Antibody Fv variants against bacterial ribosomal protein uL22

This site on uL22, a protein of the bacterial large ribosomal subunit, posed a mixed chemical problem. Lysines and arginines lay among small polar groups and hydrophobic side chains, across a helix and a neighbouring strand. A binder had to cover that surface while compensating polar groups for the water they gave up. No variant was made or assayed; all structures and binding outcomes here are computed predictions.

Target sequence: MEAIAKARYVRIGPRKLRRIREIVIGNEVNKAIQTLQSLPQKGAKILVKVLKSALSNARQKAGEEKMWKVKNLIIDEGPKLKRYRIAAMGRAVMIRKRTSHITVILEDIEGEK

Starting Fv: VH: QVQLQESGPGLVKPSETLSLTCTVSGYPVSLFDSHWVRQAPGKGLEWLGVIGITGEPHYNTPFTSRLTISVDTSKNQFSLKLSSVTAADTAVYYCARMDFSDDNHWGQGTLVTVSS VL: EIVLTQSPDFQSVTPKEKVTITCRASQSVSRNLHWYQQKPDQSPKLLIKHASTLVSGIPSRFSGSGSGTDFTLTINSLEAEDAATYYCQQDYSPELTFGQGTKLEIK

Here is the predicted structure of the unmutated complex.
């Protein structure tokens, strides 16, 4: 059984997020959240929210009694967002801001006896 | 069970601000994207904007100067304000959770008429 | 802005016939294209997500296909309750857009 959440067009580069994902893959979701909450990076705070979103979906499906692990955390590059700022002499200079798409997949933990 | 319900005045005078609230139950509003969509009588669906889980709004381009979407996590609500309304803003307004990785949920819609 | 153009705008159809509705995007939306049904005085109802995935609880006579710019909604054997307006919608960009709608009526 899987539970999924996405956050799209998040204003952070995918490389920064991919460095963090290795910390949480395979962990029980509450432990993953606790680990990320101890980190100062902007990306960790964003991932906490997406993990909490997936856990909310999981609890709607199967109630609060099931345990869940982080099966996968997929980081895709989103489109660069165009922004303009006024530079010297009143010229407009285009800048491109990176975005990411984040997909969290949780899987229920079913123990074998 | 997930439920979204729009509330607010059904009649707004021209040049004033249209203000609507969506009351959410069944999930924490802060953990999912919150959308507003409208439909003028006899017309198609028009997406107005969204507020994401990071608190960032994204508005449909024609509305960027007039539209504000906000979230009140303590009340589990999100809101729409549309300033300087005209008769062209008469529509049924829907709040929605448009989650294509899981479920898609809409309010019942509320008609707002802009008239003197 | 990504413009979605549906065809036809209107179709009058006989029950049990196959119905095909198309949606063309002004630029690629990959598979980020979704289909809704809307009956009078009701909220839109999601039928198909991600071009071809049938939403739980939707009858199997509905199907979707396509990717990129050209998408199709198919109703294999039309039922009377399928009389409604159908919309495609993309979420490939931060600014979501809907097609103009296709109204189906029963002859």
């Amino acid at each position: 059984m899987e539970a999924i959440a996405k956050a799209r067009y998040v204003r952070i580069g995918p490389r920064k997020l991919r460095r963090i994902r290795e910390i949480v893959i395979g962990n029980e979701v509450n432990k993953a959240i606790q680990t990320l909450q101890s980190l100062p990076q902007k990306g960790a705070k964003i991932l906490v929210k997406v993990l909490k979103s997936a856990l909310s979906n999981a609890r709607q499906k199967a109630g609060e009694e099931k345990m869940w692990k982080v099966k996968n955390l997929i980081i895709d590059e989103g489109p660069k967002l165009k922004r303009y700022r006024i530079a010297a002499m009143g010229r407009a200079v285009m800048i491109r801001k990176r975005t990411s798409h984040i997909t969290v997949i949780l899987e229920d933990i079913e123990g074998e006896k | 069970q997930v439920q979204l319900q729009e509330s607010g005045p059904g009649l707004v005078k021209p040049s004033e601000t249209l203000s609507l609230t969506c009351t959410v139950s069944g999930y924490p509003v802060s953990l999912f994207d919150s959308h507003w969509v409208r439909q003028a009588p006899g017309k198609g669906l028009e997406w107005l904007g969204v507020i994401g889980i990071t608190g960032e709004p994204h508005y449909n381009t024609p509305f960027t100067s007039r539209l504000t979407i906000s979230v009140d996590t303590s009340k589990n609500q999100f809101s729409l304000k549309l300033s300087s309304v005209t008769a062209a803003d008469t529509a049924v307004y829907y709040c929605a959770r448009m989650d294509f990785s899981d479920d898609n949920h809409w309010g019942q819609g509320t008609l707002v008429t802009v008239s003197s | 802005e990504i413009v979605l153009t549906q065809s036809p705008d209107f179709q009058s159809v006989t029950p049990k016939e196959k119905v095909t509705i198309t949606c063309r995007a002004s630029q690629s939306v990959s598979r980020n294209l979704h289909w809704y049904q809307q009956k009078p005085d009701q909220s839109p109802k999601l039928l198909i997500k991600h071009a071809s995935t049938l939403v739980s609880g939707i009858p199997s006579r509905f199907s979707g296909s396509g990717s990129g710019t050209d998408f199709t909604l198919t109703i294999n054997s039309l039922e009377a309750e399928d009389a409604a307006t159908y919309y495609c919608q993309q979420d490939y960009s931060p600014e979501l857009t809907f097609g103009q709608g296709t109204k189906l009526e029963i002859k």

Binder residues carry H: for the heavy chain or L: for the light, with sequential numbering along each chain; target residues have no prefix. At the start, CDR-H1 lay along the helix from Lys52 to Gln60, and CDR-H2 touched Ala7, Lys49 and Val50. CDR-H3 reached Ile4 and Asn57, while CDR-L3 met the strand at Arg8 and Tyr9. Each trial was made from the working design, the best variant up to that point.

Trial 1. H:leucine 31 to phenylalanine, L:tyrosine 92 to phenylalanine and L:serine 93 to glutamine together gave far lower predicted affinity and were dropped. H:Leu31 had rested against Lys52 and Ser53, with a backbone hydrogen bond to the latter, while both light-chain residues had only grazed Arg8 and Tyr9. The variant could not be placed reliably on the target. A rigid ring may have crowded the helix, but no single mutation could be blamed.

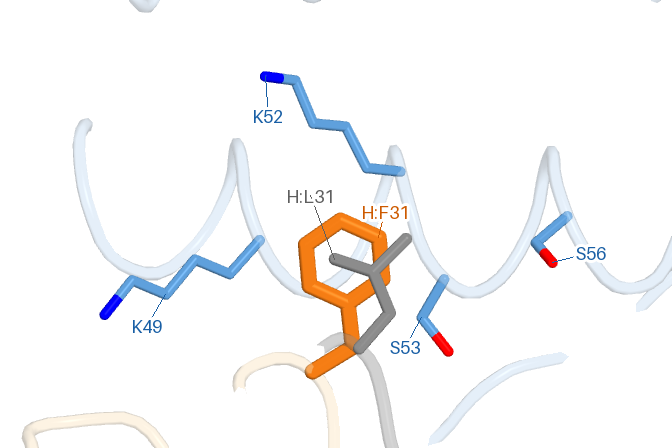
H:leucine 31 to phenylalanine near Lys52 and Ser53, with the old side chain gray, the new one orange and target residues blue. Each close-up shows one of several predicted models, with close polar atoms joined by dashes; the text counts only contacts that most of the models share.

Trial 2. H:phenylalanine 32 to methionine with L:serine 93 to proline was predicted to be harmless but no improvement, so the working design stood. H:Phe32 had covered Ser53, Ser56 and Asn57, whereas methionine found no lasting contact. The Fv shifted: L:Pro93 met the target's His101, H:Tyr27 engaged Ser53, Ser56 and Asn57, and H:Ile53 lost its backbone hydrogen bond to Lys49. The tyrosine may have stood in for the missing ring.

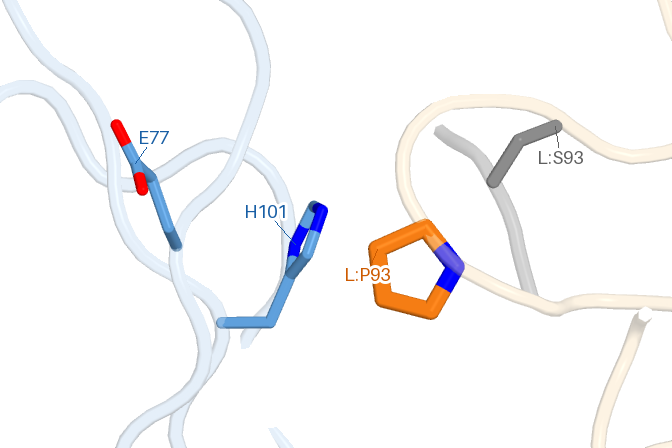
L:serine 93 to proline near the target's Glu77 and His101, with the old binder overlaid on the new pose.

Trial 3. H:serine 101 to tryptophan underperformed badly in silico and was discarded. The serine, in CDR-H3, had sat against Ile4 on the strand. With tryptophan no dependable binding geometry emerged, suggesting that the large indole did not fit there.

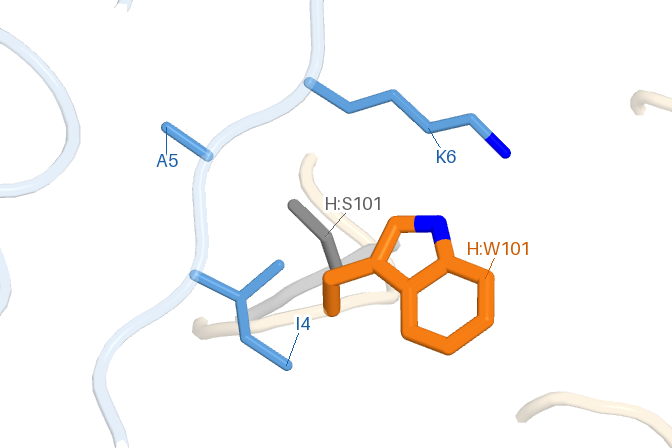
H:serine 101 to tryptophan beside Ile4, Ala5 and Lys6.

Trial 4. With H:aspartate 102 to glutamate, predicted affinity was higher, and the mutation entered the working design. The aspartate in CDR-H3 had simply leaned on Asn57. Glutamate kept that contact, lay against Ile4, hydrogen-bonded to its backbone and formed a salt bridge with Lys61. Since the charge was unchanged, the reach of one extra methylene was the likely advantage. Elsewhere, H:Glu56 gained a salt bridge to Arg11.

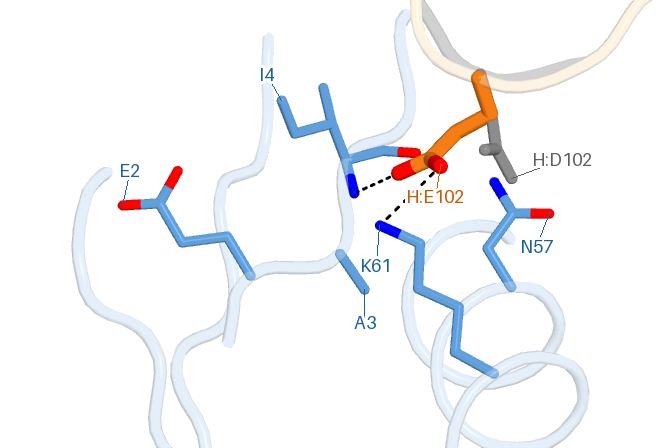
H:aspartate 102 to glutamate among Ile4, Asn57 and Lys61.

Trial 5. Combining H:serine 30 to tyrosine with H:glutamate 102 to methionine brought a predicted loss, and neither was kept. Methionine still touched Ile4 and Asn57 but gave up the hydrogen bond and the Lys61 salt bridge. In CDR-H1, H:Ser30 had brushed Lys49, and tyrosine found no stable partner. Length without a carboxylate seemed insufficient at H:102, although the tyrosine may have contributed.

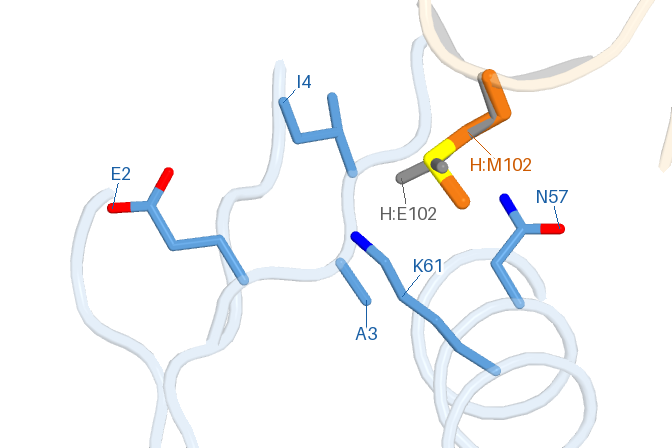
H:glutamate 102 to methionine among Ile4, Asn57 and Lys61.

Trial 6. H:serine 101 to lysine was inferior by the score, so serine stayed. Both residues lay against Ile4, and the contacts alone did not explain the difference. Placing a positive charge near Lys6 was one plausible cost.

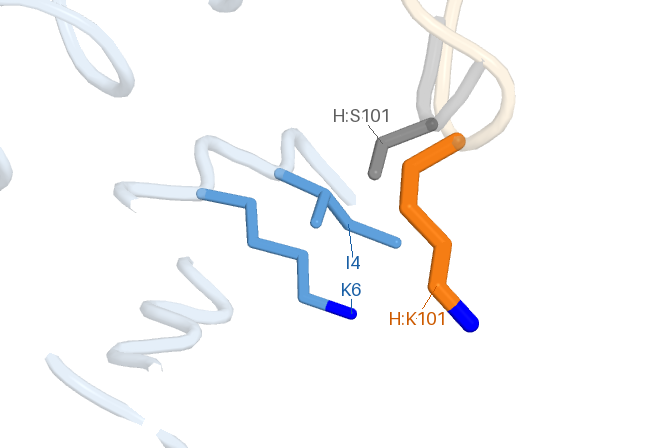
H:serine 101 to lysine beside Ile4 and Lys6.

Trial 7. H:phenylalanine 32 to serine was predicted to be very harmful and was rejected. The small side chain held none of the ring's contacts with Ser53, Ser56 and Asn57. Contact between H:Ile53 and Ala7 and a backbone hydrogen bond from L:Ser93 to Tyr9 appeared but did not compensate. This stretch of helix, though polar, apparently needed to stay covered.

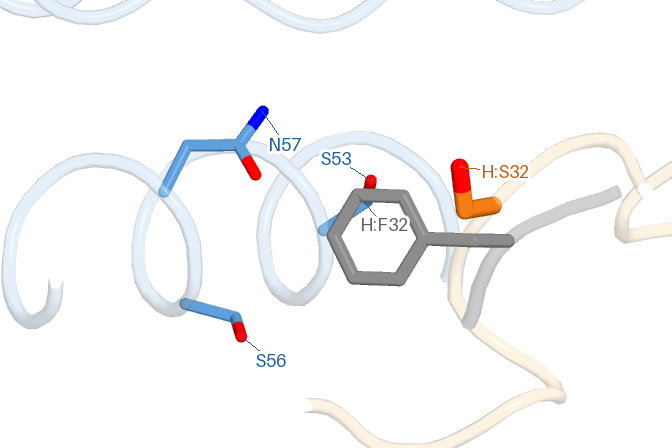
H:phenylalanine 32 to serine facing Ser53, Ser56 and Asn57.

Trial 8. H:glutamate 56 to tyrosine, H:glutamate 102 to tyrosine and L:tyrosine 92 to tryptophan produced a large predicted loss, leaving the working design unchanged. H:Tyr56, in CDR-H2, scarcely reached Arg11, and H:Tyr102 rested on Asn57 and Gln60 without the bonds to Ile4 and Lys61. L:Trp92 preserved the backbone hydrogen bonds to Arg8 and Tyr9. Removal of both salt bridges was therefore the likelier cause.

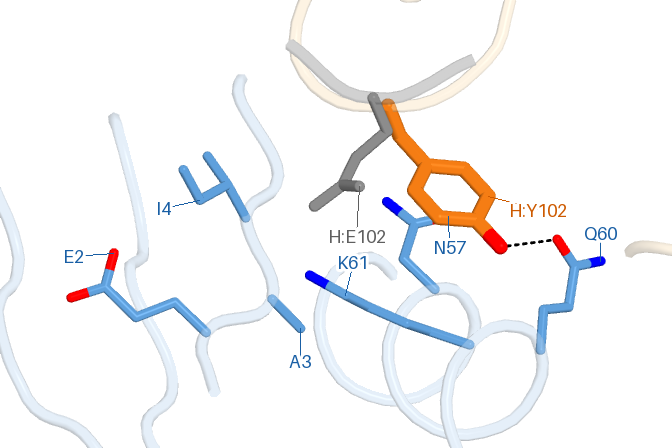
H:glutamate 102 to tyrosine among Ile4, Asn57, Gln60 and Lys61.

Trial 9. The variant carrying H:asparagine 104 to aspartate, L:proline 94 to alanine and L:glutamate 95 to aspartate underperformed in silico and was set aside. Neither H:104 nor L:95 engaged the target steadily, before or after. L:Ala94 kept little of proline's contact with Tyr9, and L:Tyr92 lost its backbone hydrogen bond to Arg8. This loosening of CDR-L3 probably outweighed the new contacts from H:Ser101 to Ala5 and the Ile4 backbone.

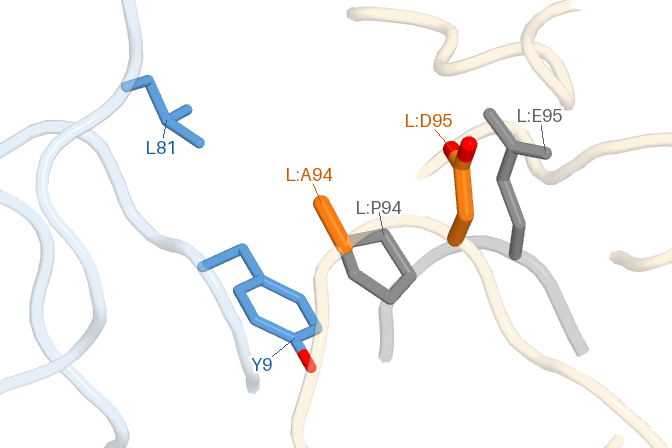
L:proline 94 to alanine and L:glutamate 95 to aspartate, shown with Tyr9 and Leu81.

Trial 10. H:serine 30 to aspartate with H:serine 101 to isoleucine outperformed the working design in silico, and both were carried forward. H:Asp30 turned a glancing contact with Lys49 into a salt bridge. H:Ile101 lay against Lys6 as well as Ile4, plausibly because a medium-sized nonpolar group suited their aliphatic carbons. H:Thr54 also met Ile46, while H:Glu102 lost its hydrogen bond to Ile4. The shares of the two mutations were not separated.

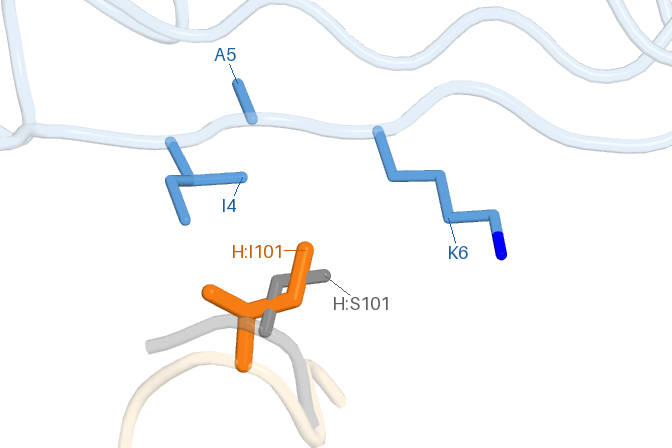
H:serine 101 to isoleucine beside Ile4, Ala5 and Lys6.

Trial 11. H:histidine 58 to isoleucine left predicted affinity about level and was not adopted. This CDR-H2 histidine had skimmed Tyr9 and Leu81, and isoleucine skimmed only Tyr9. Although H:Thr54 picked up contact with Val10, H:58 itself seemed too peripheral for the exchange to matter.

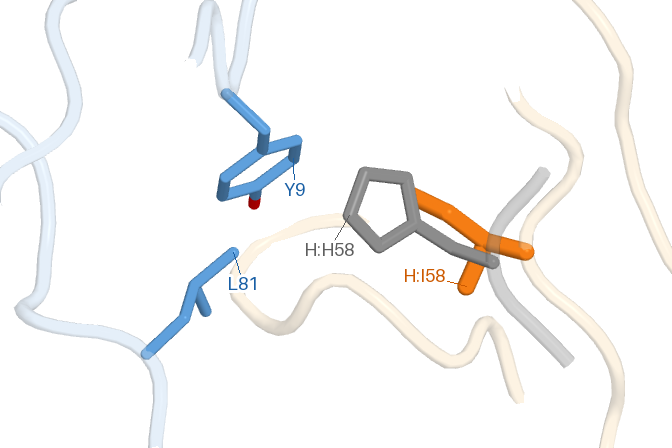
H:histidine 58 to isoleucine near Tyr9 and Leu81.

Trial 12. H:glycine 26 to threonine was roughly neutral by the score, and glycine remained. Either residue made only slight contact with Gln60, suggesting room for a side chain at this edge of CDR-H1. H:Ile53 lost contact with Val50 at no evident net cost.

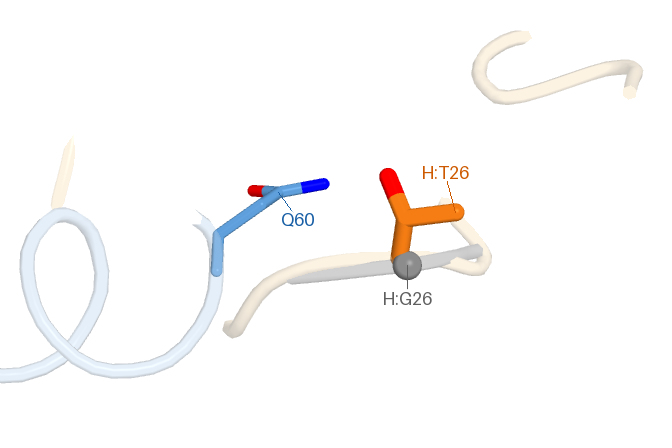
H:glycine 26 to threonine near Gln60.

Trial 13. After H:aspartate 30 to serine and H:phenylalanine 32 to valine, predicted affinity was far lower, and both were dropped. The mutations removed the carboxylate paired with Lys49 and the ring over Ser53, Ser56 and Asn57, and no trustworthy complex was obtained. Earlier designs had docked with H:Ser30, so the short, branched valine was the stronger suspect, consistent with trial 7.

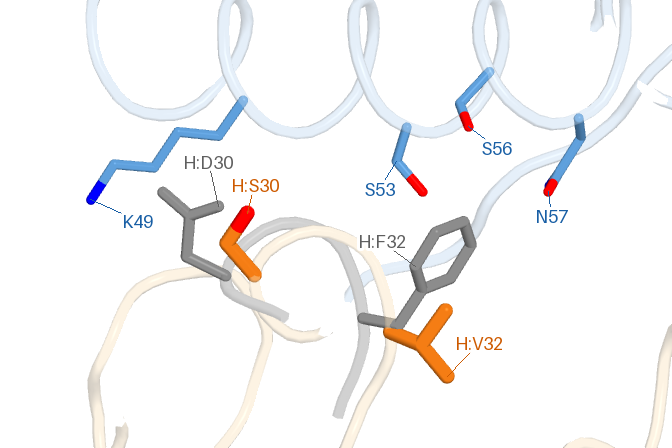
H:phenylalanine 32 to valine and H:aspartate 30 to serine along Lys49, Ser53, Ser56 and Asn57.

Trial 14. Together, H:phenylalanine 32 to histidine, H:proline 57 to tyrosine and L:proline 94 to tyrosine were predicted to be helpful and joined the working design. H:His32 exchanged phenylalanine's packing for a hydrogen bond to Ser56, offering a polar ring to a polar surface. L:Tyr94 stayed against Tyr9 and added a backbone hydrogen bond to it, whereas H:57 had no steady partner in either form. H:Arg97 bonded to Gln60 and H:Glu102 regained the Ile4 backbone, though H:Ile53 lost its hydrogen bond to Lys49 and H:Thr54 left Ile46. The added hydrogen bonds may explain the gain, but no mutation was tried alone.

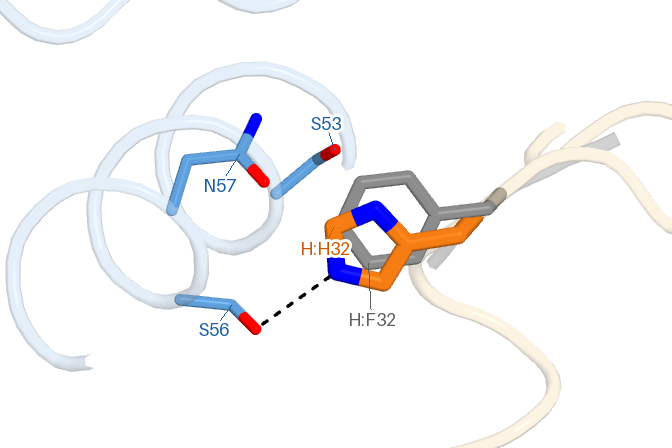
H:phenylalanine 32 to histidine facing Ser53, Ser56 and Asn57.

Trial 15. H:isoleucine 53 to valine, H:isoleucine 101 to leucine and L:aspartate 91 to phenylalanine were jointly inferior by the score and were not retained. H:Ile53 had fitted against Ala7, Lys49 and Val50, while the shorter valine only grazed Ala7, Lys49 and Ser53. H:Leu101 left Lys6 and hardly reached Ile4, and L:Phe91 kept the backbone hydrogen bond to Arg8 but not the salt bridge. H:Leu31 also stopped packing against Ser53. These losses apparently exceeded the benefit of H:Glu56 meeting Val10 and H:Phe100 meeting Arg8.

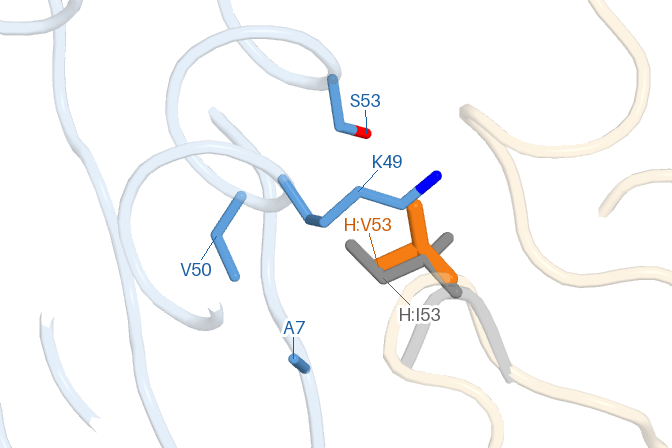
H:isoleucine 53 to valine among Ala7, Lys49, Val50 and Ser53.

The best design overall came from trial 14, with far higher predicted affinity than the start and a confidently modelled interface. It carried H:Asp30, H:His32, H:Tyr57, H:Ile101, H:Glu102 and L:Tyr94.

Final Fv: VH: QVQLQESGPGLVKPSETLSLTCTVSGYPVDLHDSHWVRQAPGKGLEWLGVIGITGEYHYNTPFTSRLTISVDTSKNQFSLKLSSVTAADTAVYYCARMDFIEDNHWGQGTLVTVSS VL: EIVLTQSPDFQSVTPKEKVTITCRASQSVSRNLHWYQQKPDQSPKLLIKHASTLVSGIPSRFSGSGSGTDFTLTINSLEAEDAATYYCQQDYSYELTFGQGTKLEIK

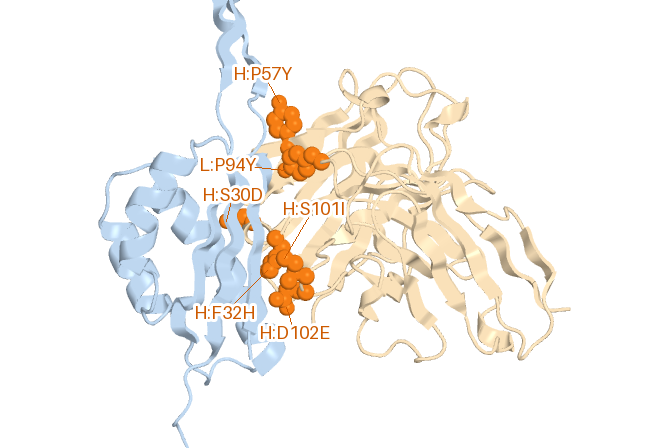
The whole final complex, with the target pale blue, the binder pale orange and side chains that differ from the start as orange spheres.

The predictions favored acids placed within reach of the target's basic residues. The clearest case was H:Glu102 at Lys61, where glutamate surpassed aspartate as a single mutation. H:Asp30 at Lys49, H:Glu56 at Arg11 and L:Asp91 at Arg8 fitted the pattern, on evidence from combined mutations. Between these charges, the favored designs had aliphatic side chains: H:Leu31 on the helix, H:Ile53 between helix and strand, and H:Ile101 on the strand. They also had a ring at H:32, either phenylalanine or histidine, and proline or tyrosine at L:94 against Tyr9.

The predictions argued against small side chains at H:32, tryptophan or lysine at H:101, and uncharged replacements for the salt-bridging acids. Methionine at H:32 was tolerated in a double mutant whose pose shifted, and the peripheral mutations at H:26 and H:58 made little computed difference.